The starting design was a 75-residue helical minibinder directed at a HepT-like domain-containing protein from Bacillota.

Target sequence: MREAAALRRLASEIATALGEVETITQEGEELAASLPAMETPKRPTLRALGSVLHDFYTAVEDVFELIAADLDGGVPTTSDWHRRLLRSMEEPVKEVRPRVISPELGVQLRDYLGFRHVFRNVYGHRLEWTRMMPLVEGLPALSIRFRAEAEEFCRHLEALADRLEGETP

Starting design: DDDDDDDDELDNFALGYRLYRIFRDNGYSFEEFRDALEEIIKKRDKFSSKELIRLADYYVKNGDLEKFLKIIRER

The two are predicted to dock like this:
Amino acid sequence: MREAAALRRLASEIATALGEVETITQEGEELAASLPAMETPKRPTLRALGSVLHDFYTAVEDVFELIAADLDGGVPTTSDWHRRLLRSMEEPVKEVRPRVISPELGVQLRDYLGFRHVFRNVYGHRLEWTRMMPLVEGLPALSIRFRAEAEEFCRHLEALADRLEGETP
Amino acid sequence: DDDDDDDDELDNFALGYRLYRIFRDNGYSFEEFRDALEEIIKKRDKFSSKELIRLADYYVKNGDLEKFLKIIRER
């Protein structure tokens, strides 16, 4: 069943990409655990945490790109495609797929997308801990929630694949 | 927690995915697929999923999208 196999392959690719999300999150947790209490991180650590936050959203976006490529006819091509891709994952595509993430998760992820834009467009010496701290502190819980919701979507893909196999003449 | 709507919803996703694969594999854009799907949804209660797949397999694979849509519109 070529159709069912394609859906199972997509679920497997997502699972692999979620492994990257987990690895990046663990790196951030280790860096954050090394921070002196009540102190602003030194500049090299601040840059490393910035890289973790950047890489986290990039890994999340890779999951979305897999889904858009296989189910939505492609990734958006407009100049604002990062924001459009994220929004599209909060909503179903009629008769093609359910939503990938809840709108509440999307709100949280927008903060990380916004930070990635800043990280890519400013000199590293201008990174500010007061703006980064909530993202660093929130990352472990957000990562768990994202992975849980993405895994729920993968269960949908597997259920759909099973349904297609049950309908084979 | 009534799951009857979930079964209907999964059946519709299965139909949509199979139709999408037919259109894509025969060179139609996602926009063309979505436009056709909107027409199918308007007539959803007039066709079984199996009937829709048979019609799409025959007409879309043969490059006859307009004939496929005409059948949908006229039911």
């Amino acid at each position: 069943m070529r159709e069912a196999a394609a859906l199972r392959r997509l679920a497997s690719e997502i699972a692999t990409a979620l492994g990257e999300v987990e690895t990046i999150t663990q790196e951030g947790e280790e860096l954050a655990a090394s921070l002196p209490a009540m102190e602003t991180p030194k500049r090299p650590t601040l840059r490393a945490l910035g890289s973790v936050l950047h890489d986290f959203y990039t890994a999340v976006e890779d999951v979305f790109e897999l889904i858009a490529a296989d189910l939505d006819g492609g990734v958006p091509t407009t100049s604002d495609w990062h924001r459009r891709l994220l929004r599209s994952m909060e909503e179903p595509v009629k008769e093609v797929r359910p939503r990938v993430i809840s709108p509440e998760l999307g709100v949280q992820l927008r903060d990380y997308l916004g930070f990635r834009h800043v990280f890519r467009n400013v000199y590293g010496h201008r990174l500010e801990w007061t703006r980064m701290m909530p993202l660093v502190e929130g990352l472990p819980a957000l990562s768990i929630r994202f992975r849980a919701e993405a895994e729920e979507f993968c269960r949908h893909l597997e259920a759909l694949a099973d349904r297609l196999e049950g309908e084979t003449p | 927690d009534d799951d009857d709507d979930d079964d209907d919803e999964l059946d519709n996703f299965a139909l949509g995915y199979r139709l999408y694969r037919i259109f894509r594999d025969n060179g139609y854009s996602f926009e063309e697929f979505r436009d056709a799907l909107e027409e199918i949804i308007k007539k959803r209660d007039k066709f079984s999923s199996k009937e829709l797949i048979r019609l799409a397999d025959y007409y879309v694979k043969n490059g006859d999208l307009e004939k496929f849509l005409k059948i949908i519109r006229e039911r």

All structures and binding changes described here were computed, and none was measured in the laboratory.

The binder's first helix supplied most of the interface. Its L10 lay against target A159, L160 and R163, its F13 against H156 and the E95 to P98 loop, and its Y17 against E3, L7, L71 and L164. Binder D7 and D11 formed salt bridges with target R163, and binder R18 with E3 and E167. From the second helix, F30 rested on target D72 and G73, F33 on V96, and L37 and I41 on E95.

## Variant 1: D7->E

D7->E made no appreciable difference to predicted binding. The first-helix aspartate had paired with target R163, whereas the longer glutamate only grazed it, and binder A14 came to touch target L164. That salt bridge appeared dispensable, and the starting design was retained.

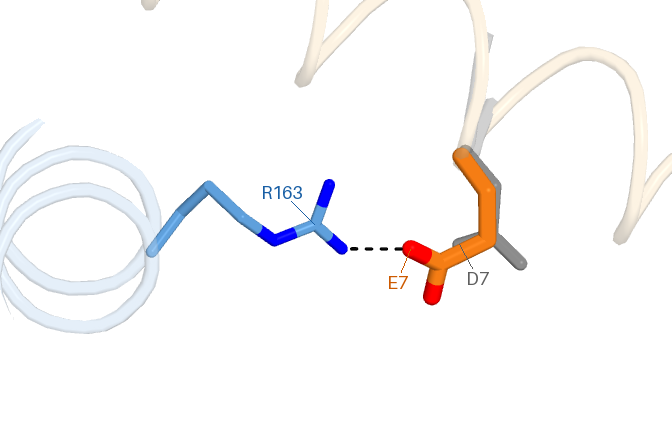
D7->E beside target R163, with the old side chain in gray, the new one in orange and the target in blue. Each close-up shows one of several predicted models, with close polar atoms joined by dashes; the text goes by what most predictions agree on, which may be fewer bonds.

## Variant 2: D11->Q

In the D11->Q variant, the binder's modelled hold on the target was stronger. D11 had bridged to target R163 but also sat near the like charge of E167. Neutral glutamine hydrogen-bonded to R163 without that repulsion, which probably outweighed the loss of the salt bridges from both D11 and binder D7. This became the best design so far.

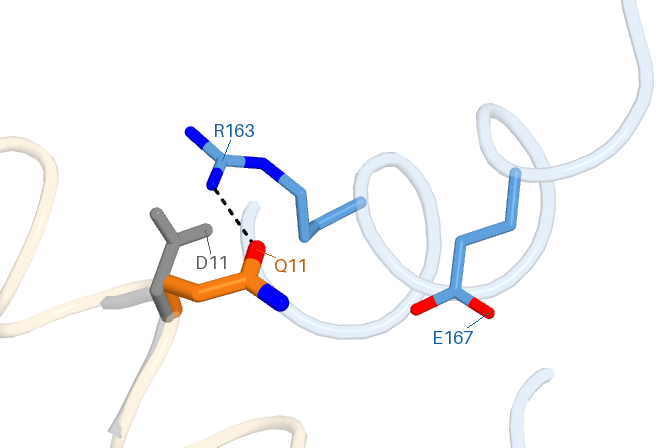
D11->Q with target R163 and E167.

## Variant 3: R34->N + I41->H

R34->N + I41->H was computed to reduce affinity. On the second helix, R34 had lain against target V93 and hydrogen-bonded to the backbone of K94, while the shorter asparagine made no lasting contact. I41 had touched target K94 and E95, but histidine reached only K94. Either loss could have loosened the grip on this loop, and both swaps were dropped.

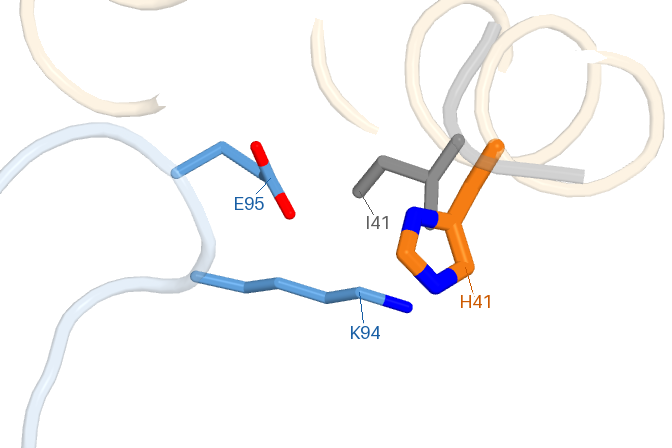
I41->H with target K94 and E95.

## Variant 4: N12->V + R18->H

Built from the best design so far, N12->V + R18->H was predicted to be a far weaker binder. In the first helix, N12 had rested on target E95, while R18 had lain along L164, hydrogen-bonded to its backbone and paired with E167. The variant could not be placed reliably, so its contacts were unknown. Histidine lacks arginine's reach and dependable charge, but valine may also have contributed, and neither was kept.

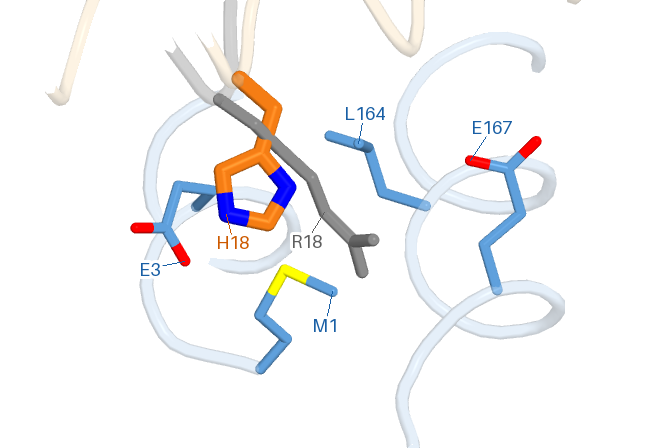
R18->H with target M1, E3, L164 and E167.

## Variant 5: N12->R

Where N12->R was made, predicted affinity climbed. Arginine preserved the asparagine's contact with target E95 and added a salt bridge, and binder R44 now paired with E95 too. Positive charge around this acidic loop residue plausibly explained the gain, even though binder R21 came near the like charge of target R2. The swap was carried forward alongside Q11.

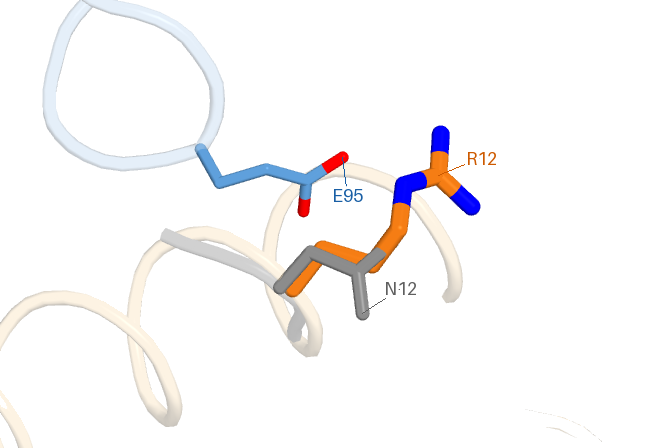
N12->R with target E95.

## Variant 6: R12->Q + F30->Y

R12->Q + F30->Y left modelled binding about the same. Glutamine still touched target E95 but gave up the salt bridge. On the second helix, tyrosine retained the phenylalanine's contacts with target D72 and G73, and also reached L71 and hydrogen-bonded to its backbone. A gain may have offset a loss, or both may have been minor. R12 and F30 stayed.

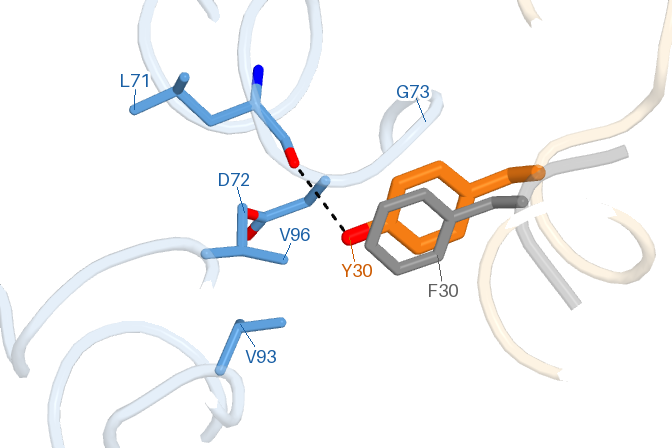
F30->Y with target L71, D72, G73, V93 and V96.

## Variant 7: R34->K

With R34->K, the binder's predicted hold was essentially unchanged. In the best design so far, R34 no longer engaged the target consistently, and lysine did not either. Exchanging one positive side chain for another apparently mattered little here, and arginine remained.

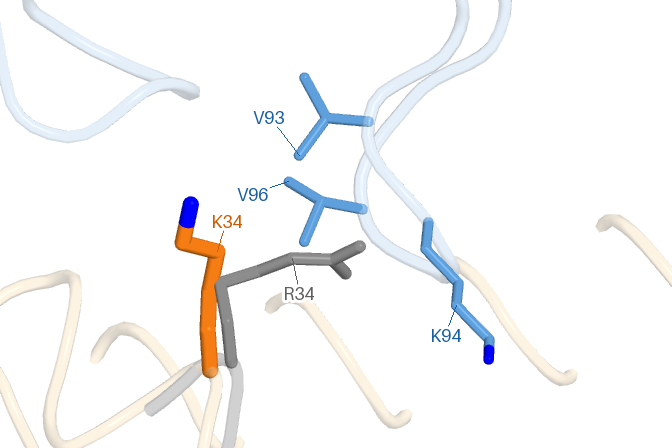
R34->K with target V93, K94 and V96.

## Variant 8: L10->Y + R34->E

L10->Y + R34->E was assessed as strongly affinity-reducing in the prediction, and no dependable binding arrangement emerged. L10 had fitted against target A159, L160 and R163, where a bulkier tyrosine may not have had room. R34 had lacked a stable contact, but reversing its charge could still have mattered near an acidic target loop. The effects could not be separated, and both swaps were discarded.

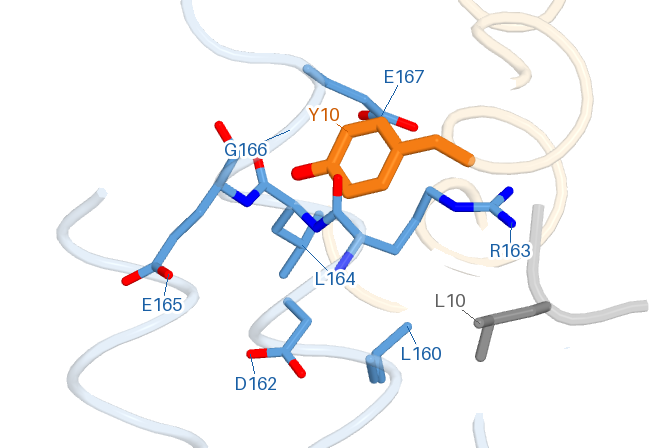
L10->Y, laid onto the earlier design's pose, with target L160, R163, L164 and E167 among the residues drawn.

## Variant 9: F33->S

The F33->S variant was modelled as a much weaker binder than the best design so far. The second-helix phenylalanine had covered target V96, whereas small, polar serine made no persistent contact. Binder R21 was no longer close to target R2, but any relief of repulsion did not compensate. The ring probably buried a key nonpolar patch, and may also have braced the binder's helices. F33 was retained.

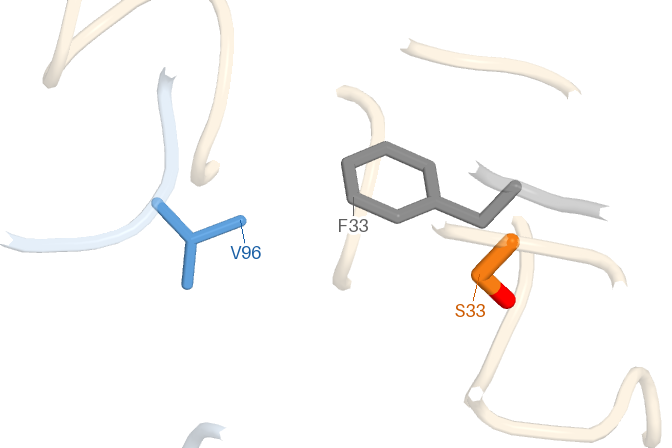
F33->S with target V96.

## Variant 10: F13->Y + Y20->L

With F13->Y + Y20->L, computed affinity rose. Y13 kept the phenylalanine's contacts with target E95 to P98 and H156, and added L160. Further along the first helix, Y20 had only skimmed target D70 and G73, whereas leucine settled against L71. Binder R24 gained a hydrogen bond to the backbone of target D70, while binder Y17 lost touch with L164. Closer nonpolar packing was a likely cause, though neither swap could be credited alone. Both entered the best design so far.

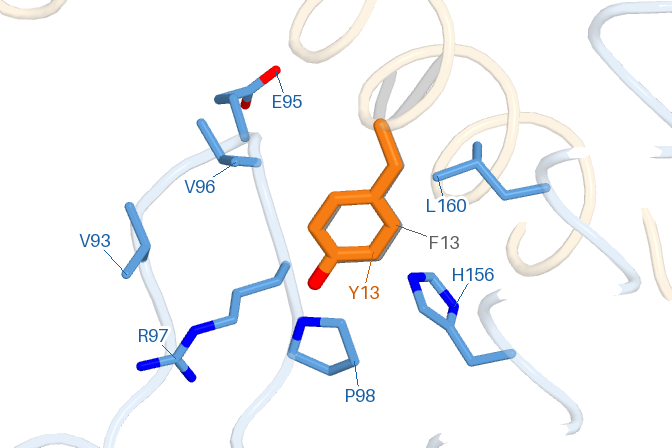
F13->Y with target V93, E95 to P98, H156 and L160.

## Variant 11: D7->E + A14->L

D7->E + A14->L made predicted binding weaker. D7 had by now regained its salt bridge to target R163, along with a backbone hydrogen bond, and glutamate kept only the bridge. A14 had touched target L164, and leucine extended to L160 and R163 as well. Binder R18 gained a salt bridge with target E3, but binder Y13 lost L160. Leucine may have crowded the neighbouring ring despite its own added contacts. The pair was not adopted.

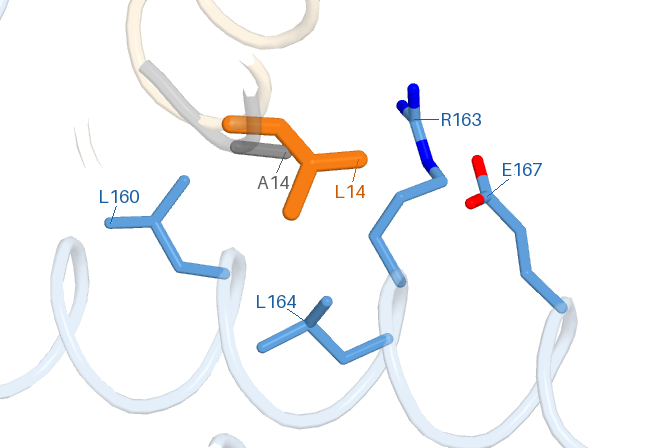
A14->L with target L160, R163, L164 and E167.

## Variant 12: D6->P

In the D6->P variant, the modelled grip on the target scarcely changed. Neither residue made a sustained target contact, and proline is often tolerated near the start of a helix. Elsewhere, binder Y17 regained target L164 and binder L37 lost E95. D6 stayed.

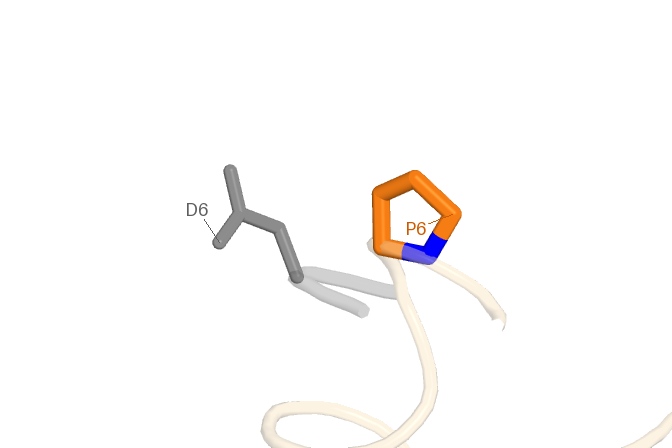
D6->P, with no target residue near enough to be drawn.

## Variant 13: R44->M

R44->M lowered the computed affinity. The second-helix arginine had formed a salt bridge with target E95, while methionine, long but uncharged, found no regular partner. This suggested that the charge was useful even with binder R12 on the same glutamate, and R44 was kept.

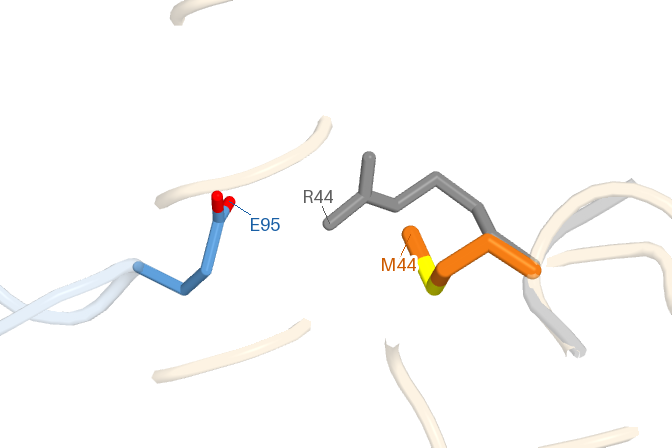
R44->M with target E95.

## Variant 14: D7->E

Made alone on the best design so far, D7->E was predicted to bind about equally well. The salt bridge and backbone hydrogen bond to target R163 gave way to a glancing contact, and binder L37 lost target E95. D7 remained, but this tolerance pointed to A14->L, alone or in combination, as the source of the decline in variant 11.

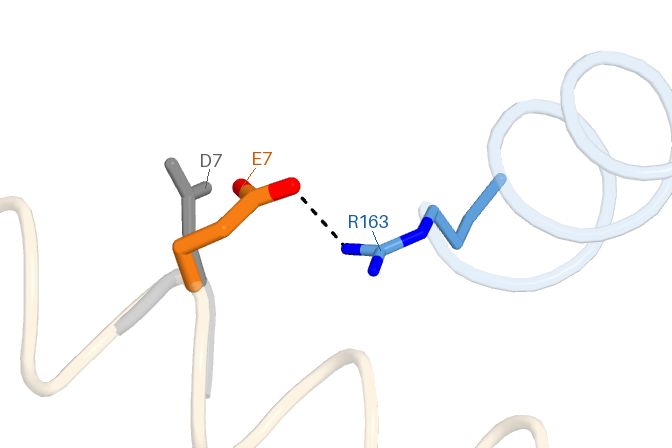
D7->E with target R163.

## Variant 15: R34->K + K50->E

Where R34->K + K50->E was made, expected affinity was preserved. Neither position held a steady target contact before or after, so the charge reversal on the third helix probably lay too far away to matter. Neither swap was taken up.

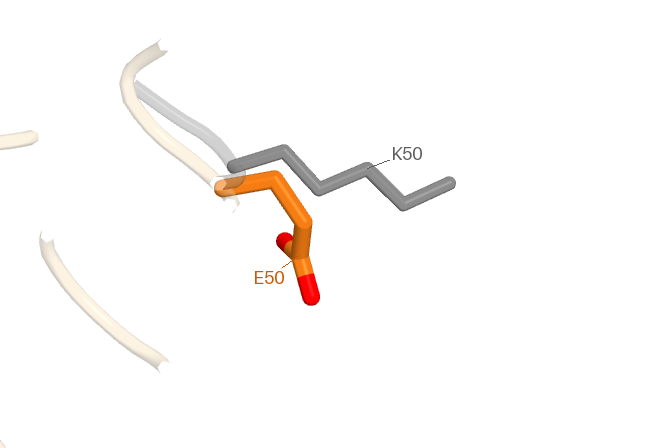
K50->E, with no target residue close enough to be shown.

## The final design and the target's preferences

The best design overall was variant 10, carrying D11->Q + N12->R + F13->Y + Y20->L. It was predicted to bind far better than the starting design, with a confidently modelled interface.

Final design: DDDDDDDDELQRYALGYRLLRIFRDNGYSFEEFRDALEEIIKKRDKFSSKELIRLADYYVKNGDLEKFLKIIRER

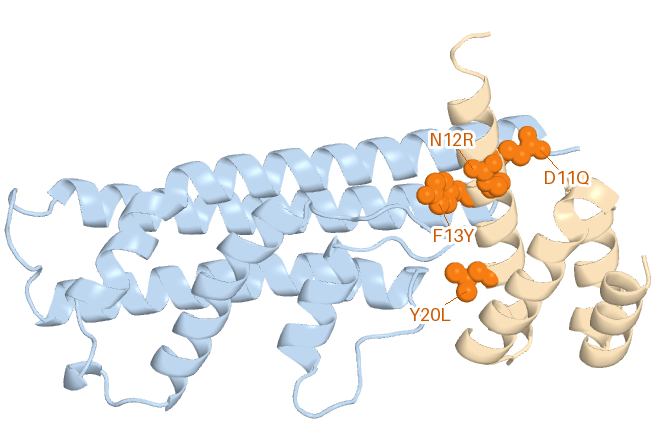
The whole final complex, with the target in pale blue, the binder in pale orange and the side chains that differ from the start as orange spheres.

The predictions favored a nonpolar core, with binder L10 against target A159 and L160, aromatic Y13 between the target's loop and H156, and Y17 and L20 on target L71. A large hydrophobic residue over target V96, supplied by F33, had the clearest individual support. Binder position 14 appeared to need a small side chain.

Around this core, the predictions favored arginines at binder positions 12 and 44 facing target E95, and were consistent with keeping R18 opposite E167. Neutral glutamine was preferred to aspartate at position 11, near target R163 and E167, although it held no steady contact in the final model. Positions 6, 7 and 50 tolerated the swaps tried, and position 34 accepted lysine.

The changes to avoid were a small polar residue at binder position 33, loss of charge at 44, an acid at 11 and probably added bulk at 14. Tyrosine at 10, valine at 12, histidine at 18 or 41, and asparagine or glutamate at 34 also warranted caution, although each was predicted to weaken binding only as part of a pair.